Mutations in a nanobody against a bacterial carboxy-lyase-like domain

The target was a 3-octaprenyl-4-hydroxybenzoate carboxy-lyase-like C-terminal domain-containing protein from Pseudomonadota, possibly represented by a single domain. Its site combined a helical surface with neighboring loops and presented acidic residues alongside tryptophans. All structures and binding effects described here were computed, and none was measured.

Target sequence: MAVVSIKKQYAGHAKRVMFGIWSFLRQFMYTKFIIVVDDDIDVRDWKEVVWAIATRVDPVRDTLLVENTPIDYLDFASPVSGLGGKMGLDATNKWPGEAQREWGTPIVMDAAVKAKVDGMWGELGL

Starting nanobody sequence: DVQLQASGGGSVQAGGSLRLSCVASQNILEFLTLGWYRQVPGSQRERVALINGDATLYAGSVEGRFTISRDNAKNSIYLQMNNLKPEDSAVYYCRAKGQDDYWGQGTQVTVSS

Backbone model:
């Protein structure tokens, strides 16, 4: 597992770093997990890395899963010898265009959307 | 161009308290990680505290003694420093970081025994 800090320079930078590490750095060819954090996180302090994951990651938005990638021949967790999945976590602060809401602002469901969803539940007999 | 203005430093005896303030020239708090850093001459800057929304992170040396907060209406970041120790003596810098990276000019804190 690799934890990498970056000085983020553009939207999507963390994913470009993940692809670069897996594709061009031989020492990381078999690395299953990459976590990318901002430069305000000490990658050697697990408390800080966990804080970044808990506060900056949406699991669906910020997770990259890739199947059928090169995995260490001796990795018994792999589904096939020498092949398996990789996971990347973008634990950086999200920029405009990477998130649908303002950072730290509560999500408020539109009343019209809520009414439509509630009506659908009635139709489904739930 | 956004500017951060740090203030509230000064001299205090050990066990005392200070409150640092940092005011932004524009409303910049939406997508920014806000923080306080400190630097002793000859050393690298040390992160003291971060705040992201309502989530806070503290350096182990200040946890339980320092509190970071923000006031979006005043475009301000605060650091409440209680039970100050001589080793807390440093220049304190506020930071607001997101797509852009903004630093305050620093404010001196001196704690005497």
């Amino acid at each position: 597992m690799a934890v990498v800090s970056i000085k983020k320079q553009y939207a999507g930078h963390a994913k470009r770093v993940m692809f670069g590490i897996w594709s061009f750095l031989r020492q990381f060819m078999y690395t299953k997990f990459i976590i990318v954090v901002d430069d305000d996180i000490d990658v050697r302090d697990w408390k800080e890395v966990v804080w970044a994951i808990a506060t900056r990651v949406d699991p669906v938005r910020d997770t990259l899963l890739v199947e059928n990638t090169p995995i260490d021949y001796l990795d018994f967790a792999s589904p096939v010898s020498g092949l398996g999945g990789k996971m990347g976590l973008d634990a950086t602060n999200k920029w405009p265009g990477e998130a649908q809401r303002e950072w730290g602002t509560p999500i408020v469901m539109d009343a019209a959307v809520k009414a439509k969803v509630d009506g659908m539940w009635g139709e489904l007999g739930l | 161009d956004v500017q951060l203005q740090a203030s509230g430093g000064g001299s205090v005896q050990a066990g005392g308290s200070l409150r640092l303030s940092c005011v932004a020239s524009q409303n910049i708090l939406e997508f920014l990680t806000l923080g306080w850093y400190r630097q002793v001459p000859g050393s690298q800057r040390e992160r003291v505290a971060l705040i992201n929304g309502d989530a806070t992170l503290y350096a182990g040396s200040v946890e339980g003694r320092f509190t970071i907060s923000r006031d979006n209406a005043k475009n301000s970041i605060y650091l409440q420093m209680n039970n100050l120790k001589p080793e807390d003596s440093a220049v304190y810098y506020c930071r607001a970081k997101g797509q852009d990276d903004y630093w305050g000019q620093g404010t001196q804190v001196t704690v005497s025994s």

Numbering is sequential along each chain. All mutations were in the nanobody, and each round was compared with the reference, the best design up to that point.

Round 1 tested K97R in CDR3, where the lysine only grazed target D39 and N93. Predicted affinity increased, and the variant became the reference. R97 formed salt bridges with target D39 and D40, and in the shifted pose binder N52 gained a hydrogen bond to target R56. Arginine's broad guanidinium group probably engaged the acidic loop better.

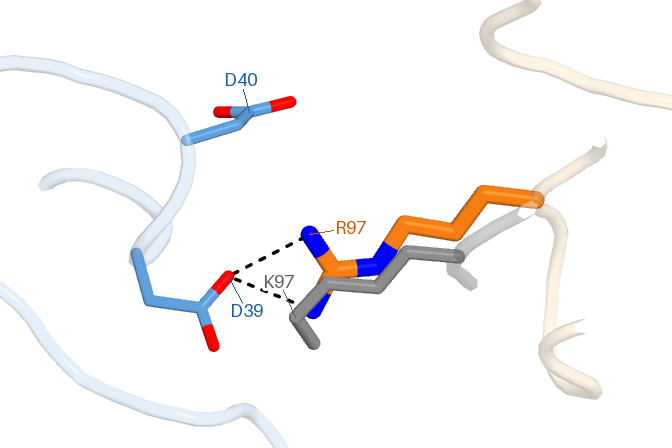
K97R near target D39 and D40, with the old side chain gray, the new one orange and target residues blue. Each close-up shows one of several predicted models, with close polar atoms joined by dashes; some don't hold up in repeat predictions, and the text doesn't count them.

Round 2 combined L32F/R97V, replacing a CDR1 leucine that lay against target N93 and the salt-bridging arginine. Predicted binding was reduced. The pose moved, F32 met target G104 and T105, and V97 merely brushed N93. Losing the charge was a plausible cause, although the mutations were not separated.

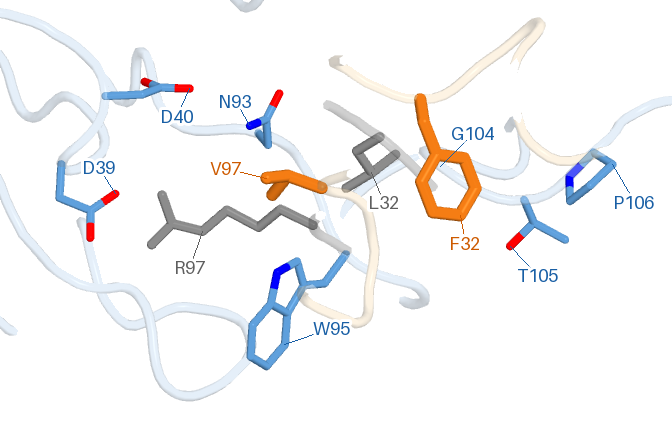
L32F/R97V with target D39, D40, N93, G104 and T105.

Round 3 introduced R95K in CDR3, where the arginine by then had only marginal contact with target D39. The mutation was predicted to improve binding and was carried forward. K95 made no stable target contact, but binder D101 gained a salt bridge with target K7, suggesting an indirect benefit.

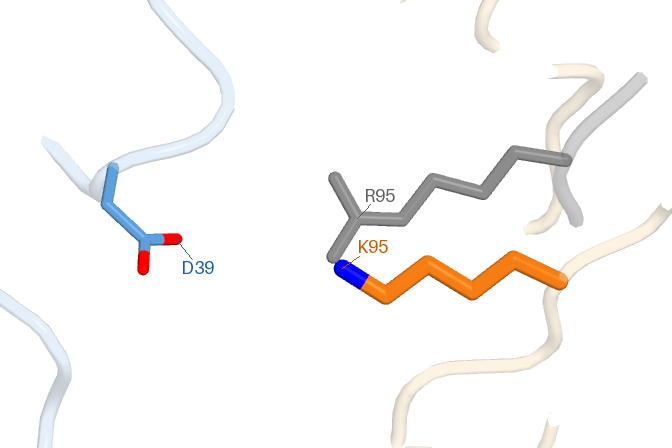
R95K beside target D39.

In round 4, L57I altered a CDR2 leucine packed against target E48 and W51. Predicted affinity decreased. Isoleucine retained both partners, so the contacts did not explain the loss; branching nearer the backbone may have fitted less well.

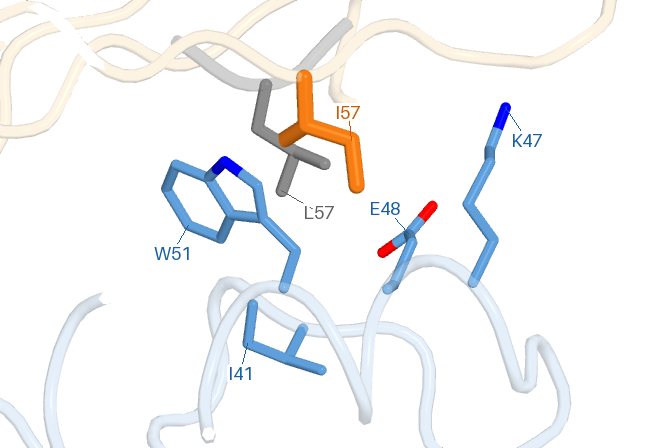
L57I with target E48 and W51.

Round 5 tested N52A in CDR2, whose asparagine rested on target W51 and hydrogen-bonded to R56 and N93. The variant was predicted to bind far more weakly. Alanine kept the W51 contact but could form neither hydrogen bond, the likely reason. The salt bridge from binder D101 to target K7 also disappeared.

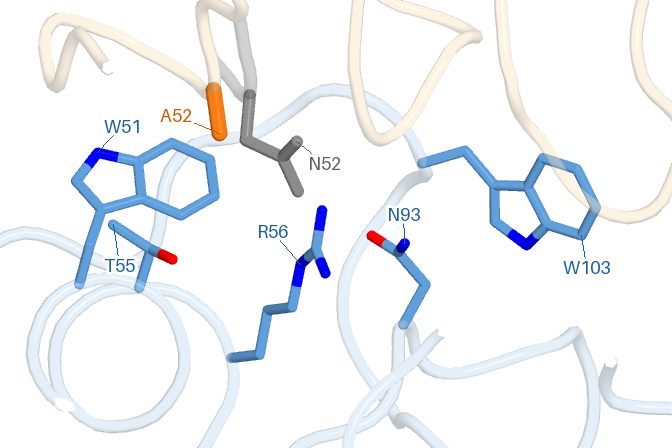
N52A among target W51, R56 and N93.

Round 6 placed L57W at the leucine adjoining target E48 and W51. Predicted binding was greatly reduced. No reliable pose emerged, so the cause was uncertain, though the indole may have been too bulky.

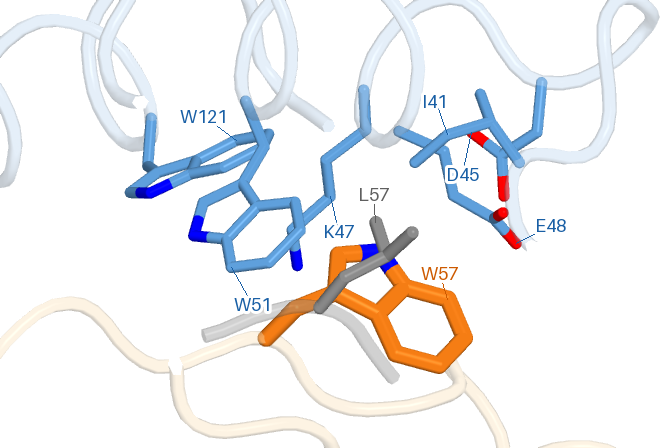
L57W near target K47, E48 and W51.

Round 7 paired L29V/R97K. L29, in CDR1, skimmed target residues W103 to P106, while R97 bridged to target D39 and lay near the like-charged K7. Predicted affinity decreased sharply. V29 had no persistent contact, and K97 kept the D39 salt bridge while lying against D38 and D40. Round 1 suggested that lysine was partly responsible.

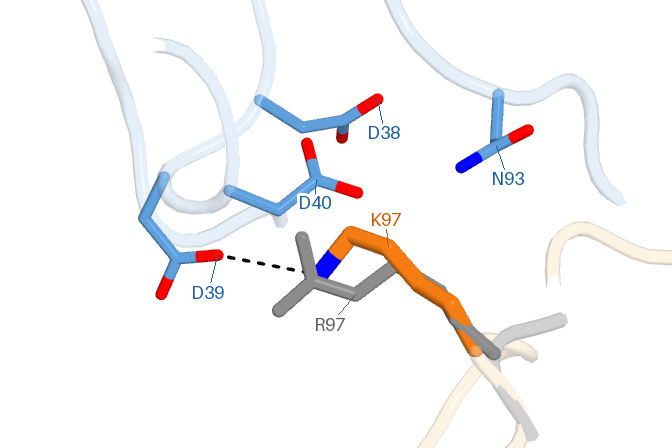
R97K with target D38, D39 and D40, the old binder overlaid on the new pose.

Round 8 combined T33S/Y58I. T33, in CDR1, hydrogen-bonded to target R56 and N93, and Y58, in CDR2, lightly touched target E48. The pair was predicted to strengthen binding and entered the reference. S33 only grazed target D40, R56 and N93, and I58 made no lasting contact. These contacts did not account for the gain, and neither mutation could be credited alone.

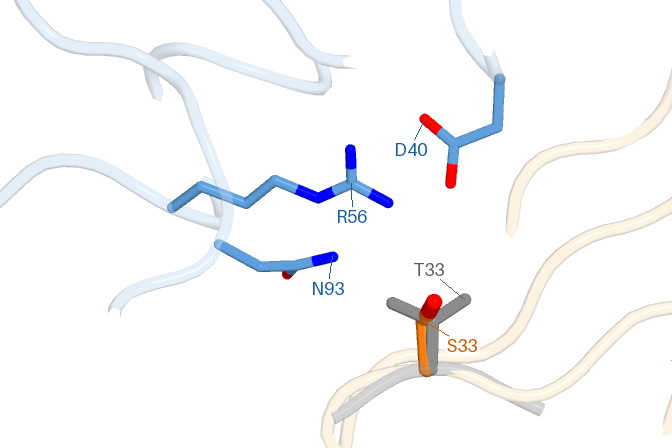
T33S with target D40, R56 and N93.

Round 9 introduced G53P at a CDR2 glycine with no consistent target contact. It was predicted to impair binding severely. Proline just reached target G104, while neighboring binder N52 lost its packing against target T55 and its hydrogen bonds to R56 and N93. The rigid ring probably distorted the loop that positioned N52.

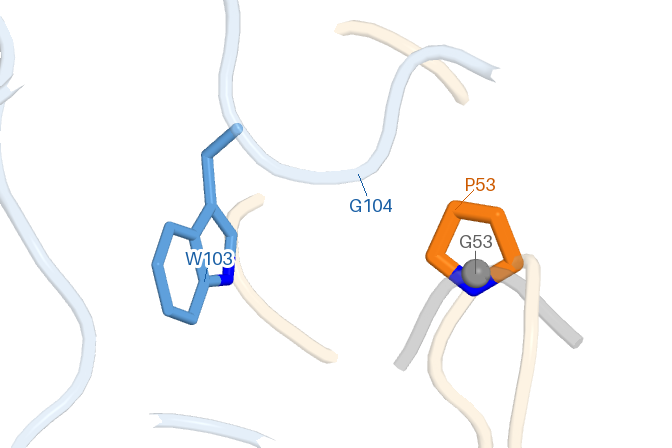
G53P near target W103 and G104.

In round 10, Q99R replaced a CDR3 glutamine lying against target W95 and P96. Predicted binding was essentially unchanged, and the reference was kept. Arginine contacted W95 alone, and its charge brought no apparent advantage.

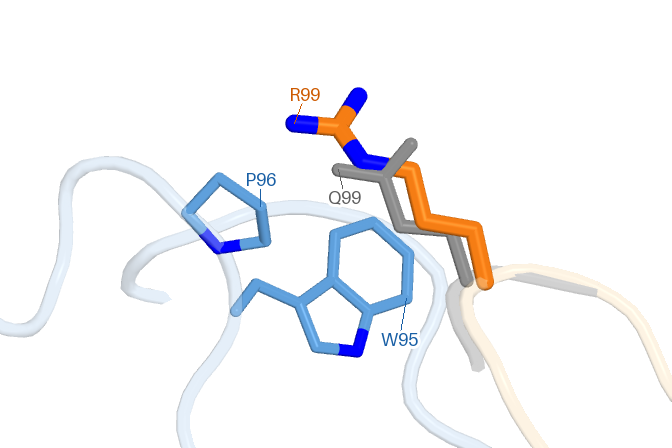
Q99R with target W95 and P96.

Round 11 tested G53I at the same non-contacting CDR2 glycine. Predicted affinity decreased. Isoleucine packed against target G104 and P106, but binder N52 lost contact with target T55. As with proline, restricting the backbone may have disturbed N52.

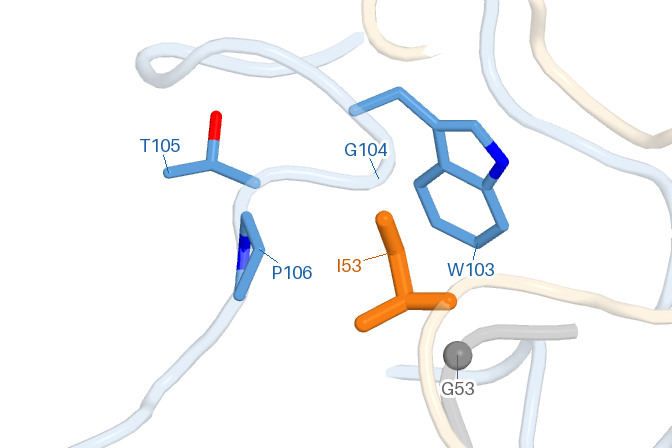
G53I with target G104 and P106.

Round 12 combined L32Y/R97K, where L32 lay against target N93 and K94 and R97 paired with D39. The variant was predicted to bind much more weakly. Y32 contacted target N93, W95 and W103, and K97 kept the salt bridge, but binder N52 and Q99 lost contact with target T55 and P96, respectively. Tyrosine's bulk, the return to lysine or both could have been responsible.

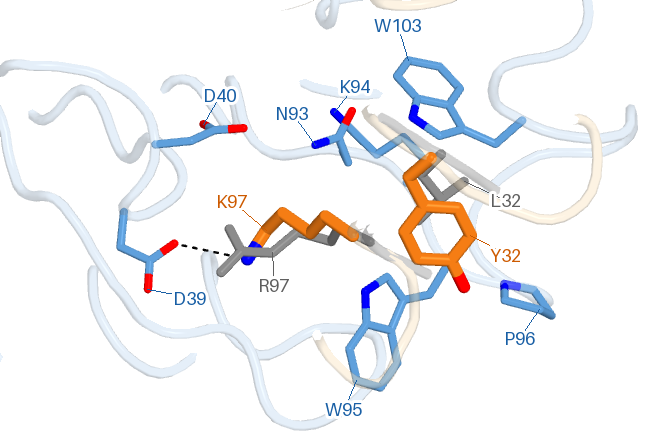
L32Y/R97K with target D39, N93, K94, W95 and W103.

Round 13 introduced L50R in CDR2, where leucine packed against target D40 and W51. The mutation was predicted to weaken binding. R50 hydrogen-bonded to the D40 backbone and formed a salt bridge with target E48, but lost W51, and binder framework residue R47 lost its own bridge to E48. The new charge apparently displaced an existing ion pair while sacrificing hydrophobic packing.

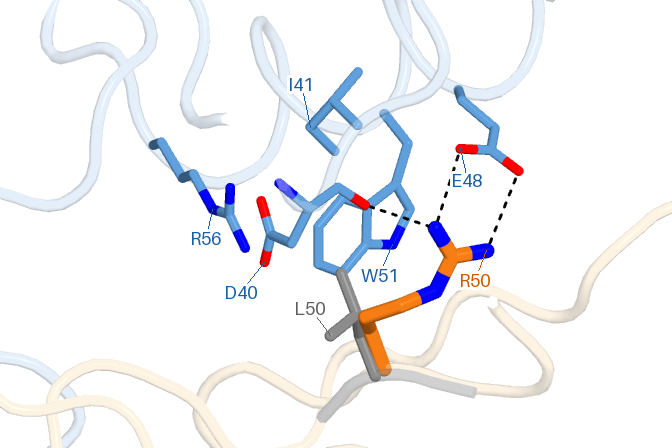
L50R among target D40, E48 and W51.

Round 14 tested Q99I at the glutamine facing target W95 and P96. Predicted affinity stayed about the same, and the mutation was not adopted. Isoleucine kept both contacts, suggesting that this position did not require a polar group.

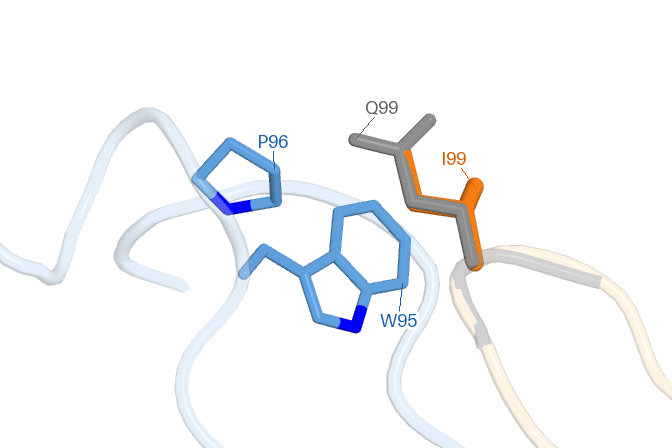
Q99I with target W95 and P96, the old binder overlaid on the new pose.

In round 15, L29S replaced the leucine then resting on target G104 and P106. Predicted binding was effectively unchanged, leaving the reference in place. Serine made no stable contact, so this packing seemed dispensable, which further implicated R97K in round 7.

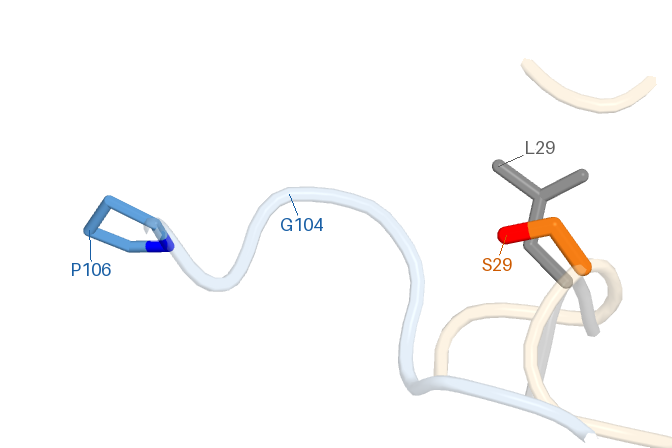
L29S near target G104 and P106.

Round 16 paired L32H/N52E. L32 contacted target N93 and K94, while N52 lay against W51 and T55 and hydrogen-bonded to R56 and N93. Predicted affinity decreased. H32 exchanged K94 for W103, and E52 formed a salt bridge with R56 while keeping a hydrogen bond to N93. The cost of burying a carboxylate may have outweighed that ion pair, but histidine could equally have been the cause.

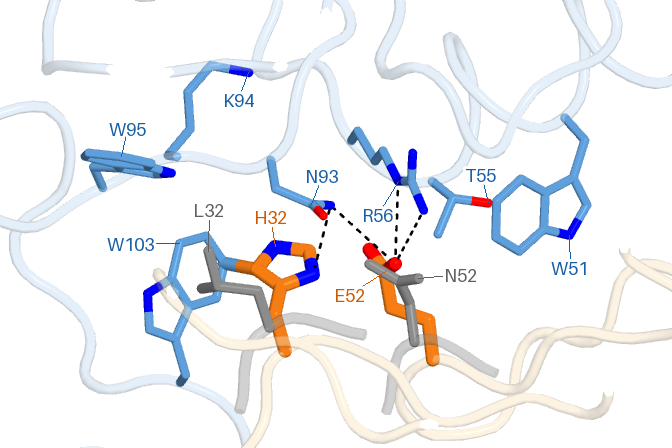
L32H/N52E with target W51, R56, N93, K94 and W103.

Round 17 applied L57I to the current reference, in which L57 still adjoined target E48 and W51. Predicted binding was reduced, as in round 4. Isoleucine again kept both contacts, while binder A55 lost contact with target T55, consistent with a subtle misfit in CDR2.

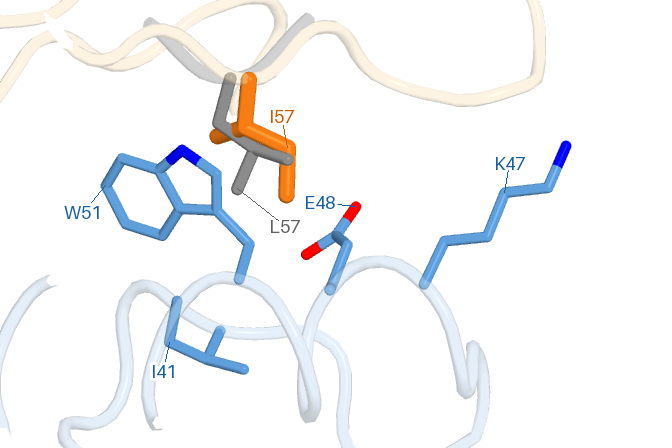
L57I with target K47, E48 and W51.

The best design was that of round 8, carrying T33S/Y58I/R95K/K97R. It was predicted to bind far more tightly than the starting nanobody, with a confidently modelled interface.

Final sequence: DVQLQASGGGSVQAGGSLRLSCVASQNILEFLSLGWYRQVPGSQRERVALINGDATLIAGSVEGRFTISRDNAKNSIYLQMNNLKPEDSAVYYCKARGQDDYWGQGTQVTVSS

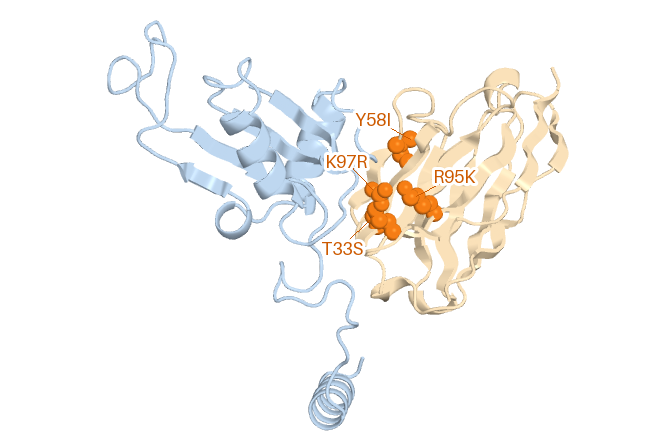
The final complex, with the target pale blue, the binder pale orange and side chains differing from the start shown as orange spheres.

Overall, the predictions favored a binder that covered target W51 with L50, N52, A55 and L57 of CDR2, supported by a backbone hydrogen bond from T56. They favored asparagine at binder position 52 for hydrogen bonding to target R56 and N93, glycine beside it at 53, and leucine at 50 and 57. On the acidic side, the preferred design used R97 against target D39 and R47 against E48 and the D40 backbone. Lysine was favored over arginine at 95, and S33 and I58 were supported only as a pair. Leucine remained at 32, although its alternatives were tested only in combination, while 29 and 99 tolerated substitution. The predictions argued against removing the polar group at 52, constraining 53, placing a β-branched or bulky residue at 57, or trading W51 packing for another positive charge at 50.